Designing a minibinder for DNA polymerase III subunit chi

How can a small helical protein grip a surface where greasy side chains, charged groups and exposed loop backbone lie side by side? Covering the greasy parts helps, but any polar group cut off from water needs a new partner. That is the problem posed by DNA polymerase III subunit chi from Calditrichota. All structures and binding effects here are computed predictions, not experimental findings.

The target sequence is: MSMTPALFLELRVAAKAKQTCDIVEALYEAGQKVALYTADTGTANKLNLLLWSWKQETFIPHVVYEHGLALFDPVILFGGTAPPPLPERVLLMYDPLPLDRLEGYARVIDFAEVYHEQKRQEGRQRYKAMRDSGRFDLQFMTLGAFLARENARR

The 89-residue starting binder is: SEEEENTMNEEDKEDAKETIKEIKEILKKLIELVNKSPNPKAYKNPIEKFKKILESMEEALKKGKKKRFKKLVKAFRKNEPRLLMKLAQ

The two are predicted to dock like this:
């Protein structure tokens, strides 16, 4: 009967990489551990560098996963390979994962990229699939509302 | 006045020099701890970020930018314990 918390964040502008850094900061500052998934290693490597540089005054400990790495860092980037179940971590899906890979996390976060018609439709299909599965406690909000809420909690 | 808060007087410059000296010693100690850690390369980017913050502090002092300087000091001091906690694991 336990349902996995799931959150869809609406992205209204095509700035996903920087917005992801803002989301990671909000989660980290709230004391949450993150598993950040990307479809390929190149994207994970770009996000790794961006997290060091996107905001000069901010330090978020993070690492790109490689085989055999101890999972100590509060933010770990998984490029090209889905993370294993990590019940203490938020799964942040920069790129989508199949529905059957979304259990075993403290929460899952996906995107509704409404600025691009094809991505909007794909996000809608994933949202519907999660809702219709009955396995997720599903919420939807704008990125701005999410960040405002998380910043107010600190 | 806001212009007065944005510009360093002579006392501000002396205080900033002492602060930079302290932060240089902290960064030196962090680098020593990283070098003794099991995987020093994992800390290359975090150390480079602290070095760039220190460089920005020195530039803010050179230009007399009081508000900018204080913001950079706060960033360093807020984030240094985060690296220490990671190194302690």
């Amino acid at each position: 009967m336990s349902m996995t918390p799931a959150l869809f964040l609406e992205l209204r502008v095509a700035a996903k990489a920087k917005q992801t850094c803002d989301i990671v900061e909000a989660l980290y500052e709230a004391g949450q551990k993150v598993a950040l998934y990307t479809a390929d290693t190149g994207t994970a490597n770009k996000l790794n560098l961006l997290l060091w540089s996107w905001k000069q005054e901010t330090f978020i400990p993070h690492v790109v996963y490689e085989h055999g790495l101890a999972l100590f860092d509060p933010v770990i980037l998984f490029g090209g390979t889905a993370p294993p179940p990590l019940p203490e971590r938020v799964l942040l899906m920069y790129d989508p994962l199949p529905l059957d890979r979304l259990e075993g996390y403290a929460r899952v976060i996906d995107f509704a990229e409404v600025y691009h018609e094809q991505k909007r439709q794909e996000g809608r299909q994933r949202y519907k699939a999660m809702r219709d599965s009955g396995r997720f406690d599903l919420q939807f909000m704008t990125l701005g509302a999410f960040l405002a809420r998380e910043n107010a909690r600190r | 006045s806001e212009e007065e808060e944005n510009t360093m007087n002579e006392e501000d410059k002396e205080d900033a020099k002492e602060t930079i000296k302290e932060i240089k010693e902290i960064l030196k100690k962090l680098i020593e701890l990283v070098n003794k850690s099991p995987n020093p390369k994992a800390y290359k980017n975090p150390i480079e970020k602290f070095k760039k913050i220190l460089e920005s502090m020195e530039e803010a002092l050179k230009k007399g930018k009081k508000k900018r300087f204080k913001k950079l000091v706060k960033a360093f001091r807020k984030n240094e314990p985060r690296l220490l906690m990671k190194l302690a694991q």

This binder has no reliably modelled position on the target. Each variant is made from, and compared with, the working design, meaning the best so far.

Is it true that changing binder Asn79 to Val would leave binding unaffected? No, binding is predicted to drop. Neither version docks convincingly, so contacts cannot explain this replacement in helix 4.

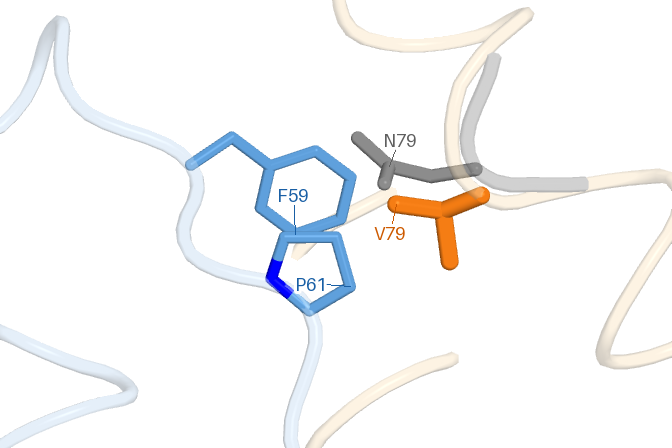
Asn79 to Val near target Phe59 and Pro61, with the old binder overlaid on the new pose, the old side chain gray, the new one orange and target residues blue. Here and below, any dashes link polar atoms that lie close in one sampled model; the text counts only contacts that most of the models share.

Which way does affinity shift with binder Ile53 to Val, Arg68 to Lys and Lys86 to Glu together? Downward, in the prediction. The pose remains uncertain, and none of these replacements in helices 3 and 4 can be singled out.

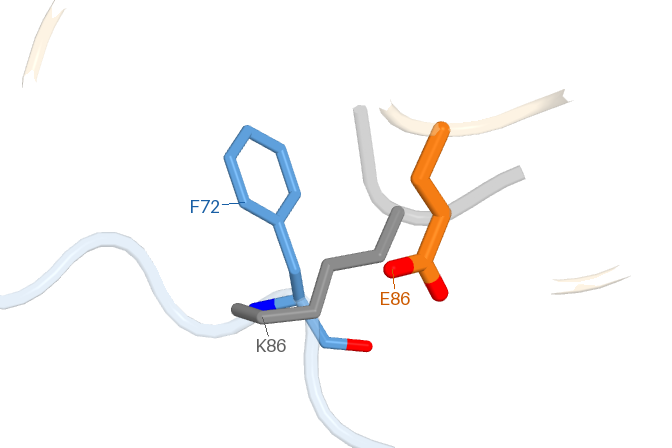
Lys86 to Glu near target Phe72, with the old binder overlaid on the new pose.

Is binder Lys78 to Asn a good idea or a bad one? Neither, really; predicted binding holds about steady. Helix 4 loses a positive charge, but there is no dependable interface against which to judge it.

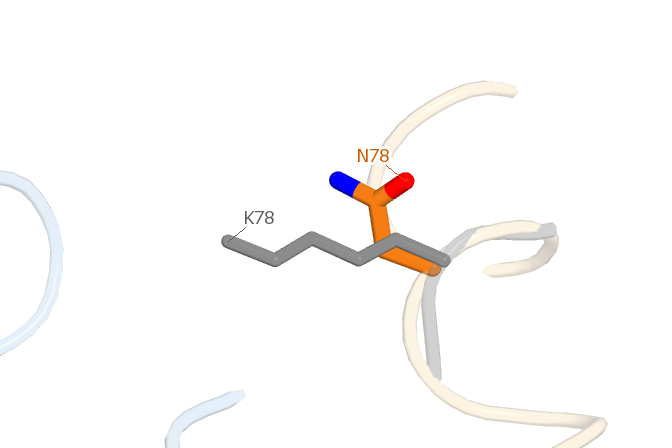
Lys78 to Asn, with the old binder overlaid on the new pose and no target residue close enough to draw.

Is binding worse or better with binder Asn45 to Met? Better, by prediction. A defined pose emerges, with the methionine on helix 3 resting against target Leu49 and Trp52. Its long, flexible, nonpolar chain probably suits this greasy patch better than a short amide. This becomes the working design.

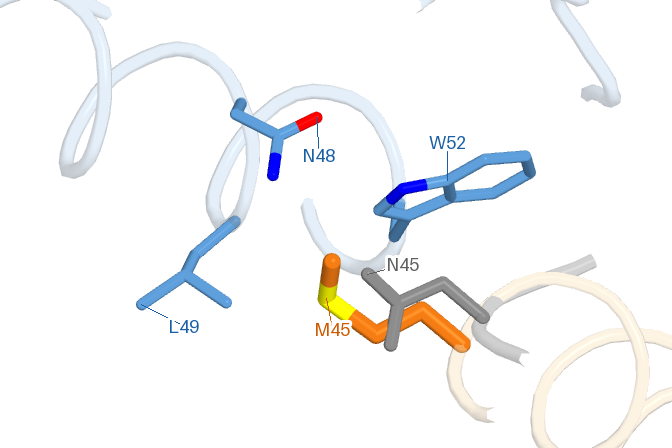
Asn45 to Met beside target Asn48, Leu49 and Trp52.

Does Lys78 to Asn now weaken the binder? Yes, it is predicted to. The lysine forms a salt bridge with target Glu29, and with asparagine the pose becomes uncertain. That charge pair seems to matter at this stage.

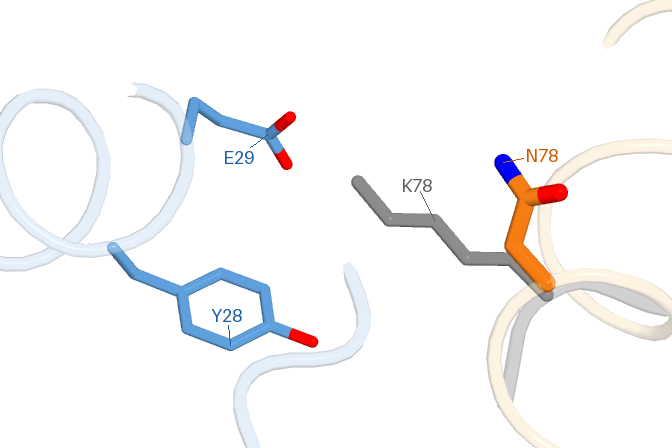
Lys78 to Asn beside target Tyr28 and Glu29.

Which binds more tightly, the variant with binder Arg68 to Asn or the working design? The prediction favors the working design. Arginine hydrogen-bonds from helix 4 to target Gln56, while the variant has no reliable placement. Asparagine may be too short to reach this target loop.

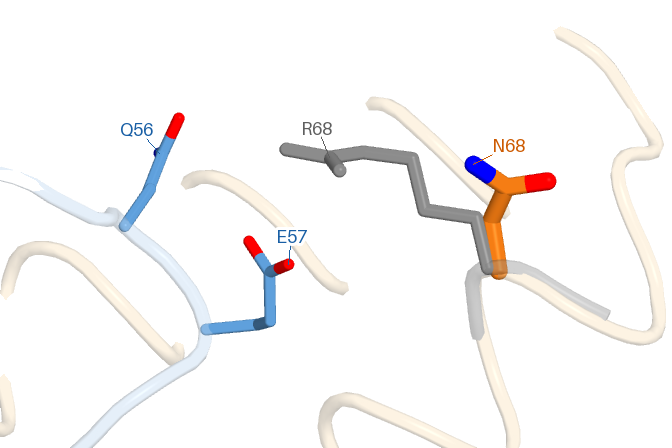
Arg68 to Asn near target Gln56 and Glu57, with the variant overlaid on the earlier pose.

Would binder Met45 to Val leave binding untouched? No, predicted binding falls sharply. Methionine covers target Leu49 and Trp52, and valine yields no trustworthy pose. Being nonpolar is apparently insufficient: valine is short, branched and less at home in a helix.

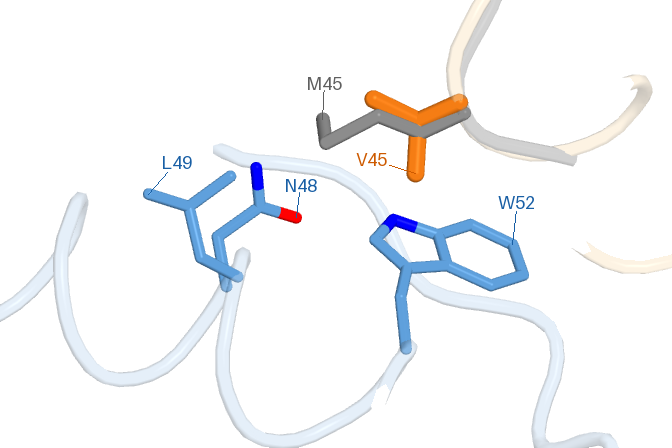
Met45 to Val near target Asn48, Leu49 and Trp52, with the variant overlaid on the earlier pose.

In which direction does binder Phe50 to Asn move affinity? Steeply downward, as computed. The ring on helix 3 lies against target Phe59, and the defined pose disappears with it. A small polar amide is probably poor cover for an aromatic surface.

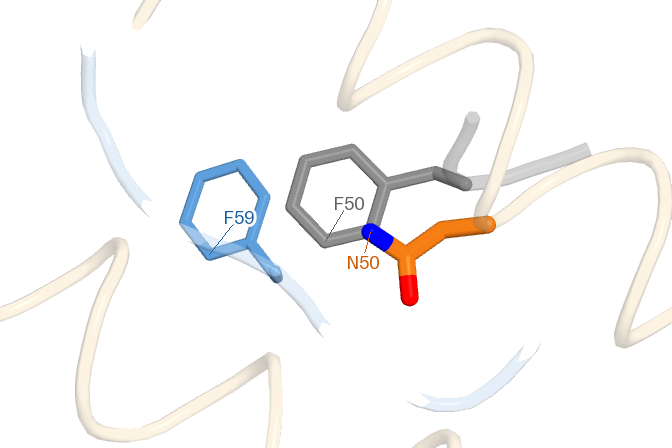
Phe50 to Asn beside target Phe59.

Is binder Arg82 to His good or bad for binding? Good; predicted affinity rises. Arginine on helix 4 leans on target Tyr28 and hydrogen-bonds to it, whereas histidine settles against target Pro61 and Phe72. A compact ring plausibly fits these cyclic side chains well. The working design takes His82.

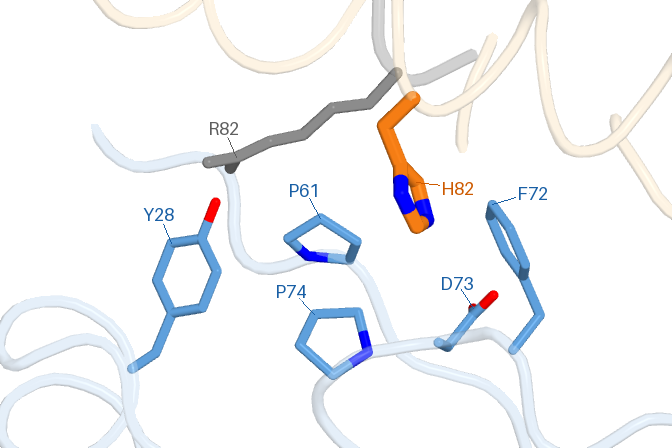
Arg82 to His among target Tyr28, Pro61, Phe72, Asp73 and Pro74.

Does binding fare better or worse with binder Arg68 to Tyr? Much better, in the model. Arginine has a hydrogen bond to target Gln56 and a salt bridge to target Glu57; tyrosine gives up both and lies against Glu57. Its broad ring may cover the glutamate's carbon chain, which asparagine would do poorly, though the contacts hardly explain so large a gain. Tyr68 is kept.

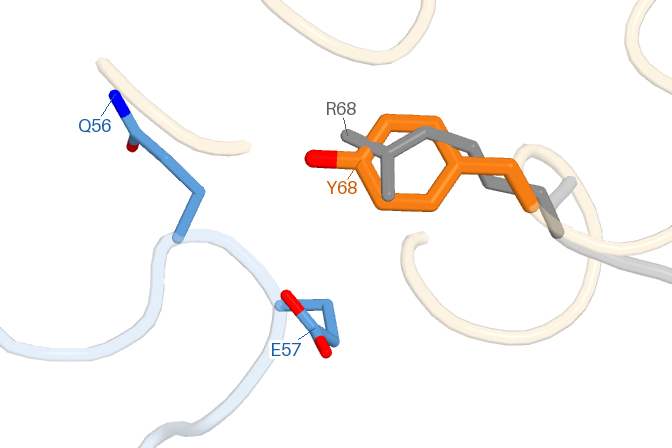
Arg68 to Tyr beside target Gln56 and Glu57.

Does Asn79 to Gly make the binder weaker? No, predicted binding is about the same. Asparagine hydrogen-bonds to the backbone of target Phe59 and contacts both that residue and target Pro61, while glycine only grazes Phe59. New contacts may compensate: binder Ala75 meets target Glu57 and Thr58, and binder His82 meets target Asp73. The working design stays as it is.

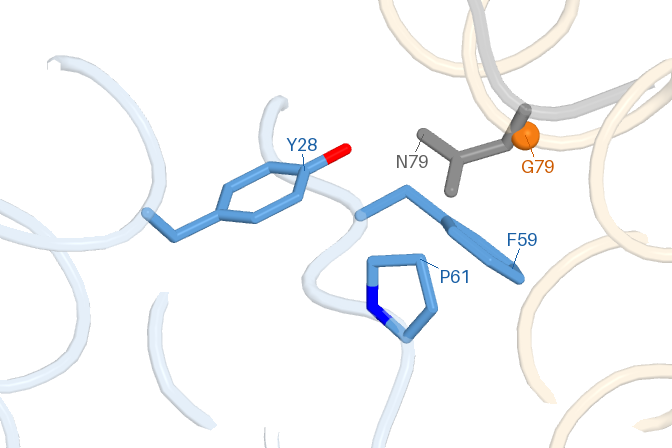
Asn79 to Gly near target Tyr28, Phe59 and Pro61.

Which holds the target more tightly, the working design or a variant combining binder Phe50 to Leu, Ala75 to Gly and Asn79 to Gly? The variant is predicted to. Leucine preserves the nonpolar contact with target Phe59, position 75 still only brushes the target, and Gly79 again gives up the backbone hydrogen bond. Binder Pro46 gains contact with target Phe59 and binder His82 with target Asp73, while binder Lys78 and Met85 stop pressing on target Tyr28 and Phe72, respectively. Smaller side chains may let the helices settle differently, but no single replacement can take the credit. All three are carried forward.

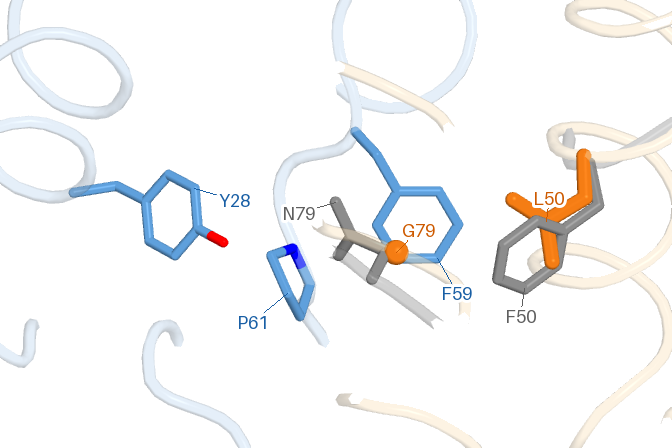
Asn79 to Gly and Phe50 to Leu near target Tyr28, Phe59 and Pro61.

Is it true that binder Leu72 to Ser would leave binding unaffected? Yes, essentially, as modelled. Leucine on helix 4 rests on target Glu57, which serine scarcely reaches. Binder Ile53 picks up contact with that glutamate, perhaps compensating, while binder Met45 loses target Leu49. The working design retains Leu72.

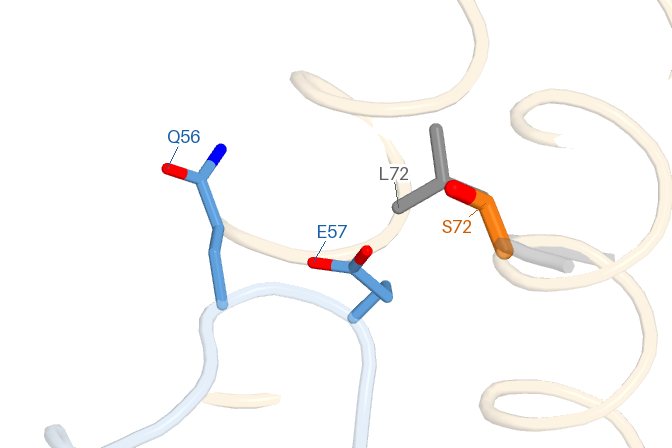
Leu72 to Ser near target Gln56 and Glu57.

Where does binder His82 to Asn send affinity? Downward, the model predicts. Histidine touches target Pro61, Phe72 and Asp73, but asparagine keeps only Pro61. Since arginine also does less well here, the ring's shape probably matters more than polarity or length.

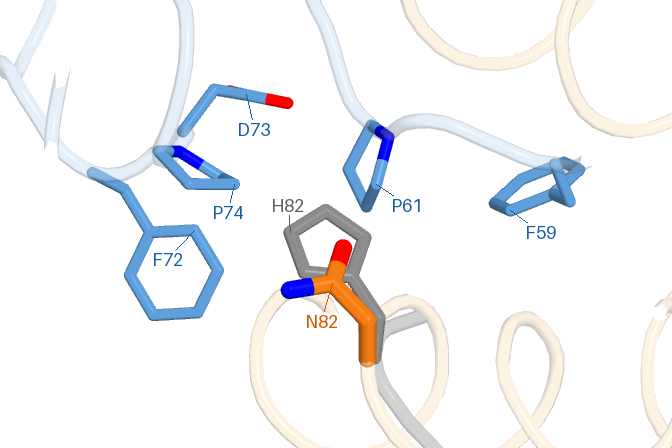
His82 to Asn among target Phe59, Pro61, Phe72, Asp73 and Pro74.

Are binder Ile53 to Val, Lys86 to Met and Gln89 to Phe a good idea together? A bad one; predicted binding drops heavily. Valine loosens the contact with target Phe59. Methionine touches target Asp73 but loses lysine's salt bridge to it and its contact with target Phe72, which the terminal phenylalanine also engages less than glutamine does. Despite gains elsewhere, binder Pro46 and Leu50 lose target Phe59, and binder Tyr68 loses target Glu57. The blame cannot be divided among the replacements.

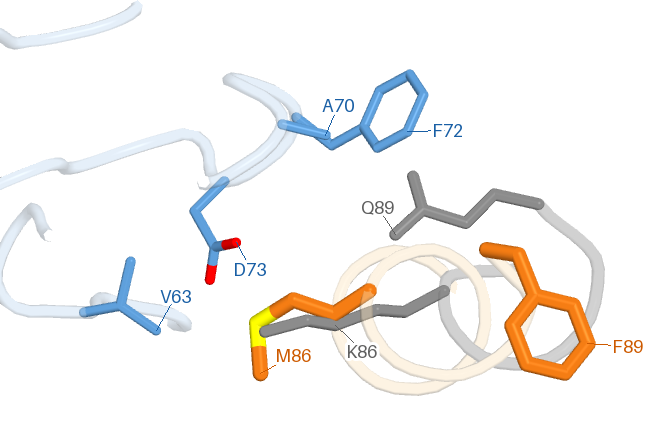
Lys86 to Met and Gln89 to Phe near target Val63, Ala70, Phe72 and Asp73.

Is binding better or worse with binder Lys49 to Leu? Far worse, by prediction. From helix 3, lysine hydrogen-bonds to the backbone of target Trp52, Lys55 and Thr58 while lying against target Trp52 and Phe59. Leucine keeps only the Phe59 contact, and binder Tyr68 loses target Glu57. Lysine probably does two jobs, its carbon chain covering the rings and its amino group satisfying backbone carbonyls, and leucine cannot do the second.

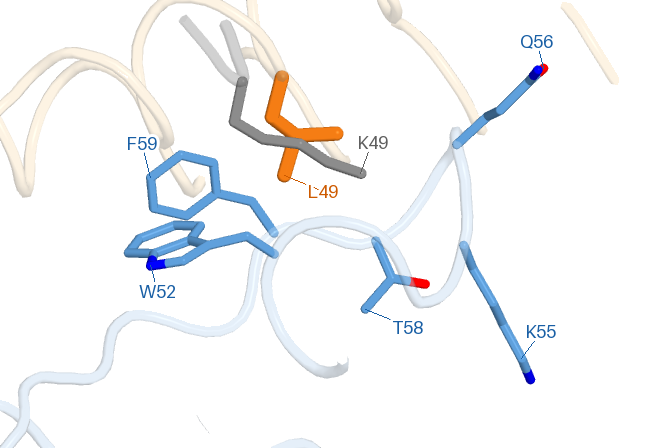
Lys49 to Leu among target Trp52, Lys55, Gln56, Thr58 and Phe59.

Does Lys78 to Asn weaken the binder as it now stands? No, it is predicted to strengthen it. Asparagine only skims target Tyr28, Glu29 and Phe59, but binder Lys74, one helical turn away, takes over the salt bridge to Glu29. That handover may explain why a replacement that was neutral, then harmful, now helps. Asn78 is kept.

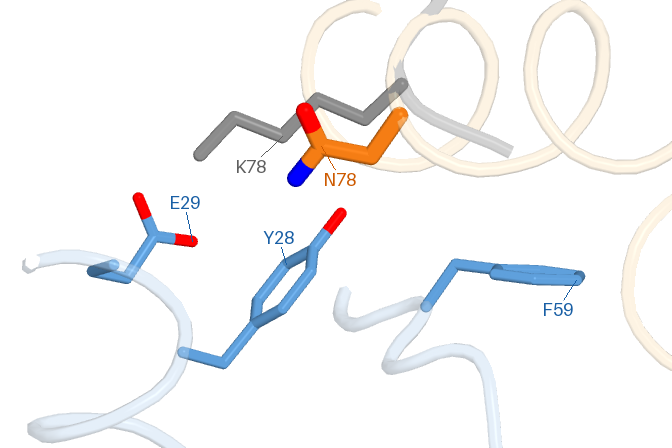
Lys78 to Asn near target Tyr28, Glu29 and Phe59.

This variant is the best overall, with a confidently modelled interface and far better predicted binding than the start. It carries Met45, Leu50, Tyr68, Gly75, Asn78, Gly79 and His82.

Its sequence is: SEEEENTMNEEDKEDAKETIKEIKEILKKLIELVNKSPNPKAYKMPIEKLKKILESMEEALKKGKKKYFKKLVKGFRNGEPHLLMKLAQ

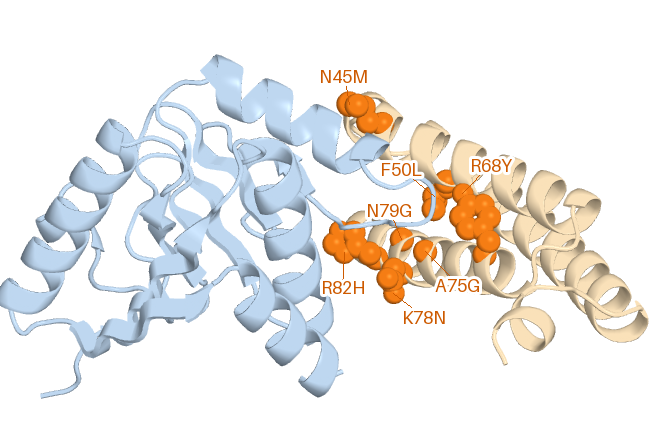
The whole final complex, with the target pale blue, the binder pale orange and side chains that differ from the start as orange spheres.

So what does this target want? On binder helix 3, the predictions favor a long nonpolar side chain at 45 for target Leu49 and Trp52, and a lysine at 49 for the backbone of target Trp52, Lys55, Gln56 and Thr58. They also favor nonpolar cover for target Phe59, supplied by binder Pro46, Leu50 and Leu83.

On helix 4, they favor tyrosine at 68 against target Glu57 and histidine at 82 against target Pro61, Phe72 and Asp73. Binder Lys74 and Lys86 pair with target Glu29 and Asp73, respectively, though neither is tested alone. Binder position 72 tolerates serine, and 79 tolerates glycine.

The predictions argue against valine at binder position 45, leucine at 49, and asparagine at 50, 68 or 82. They also caution against removing a lysine from target Glu29 unless another can take its place.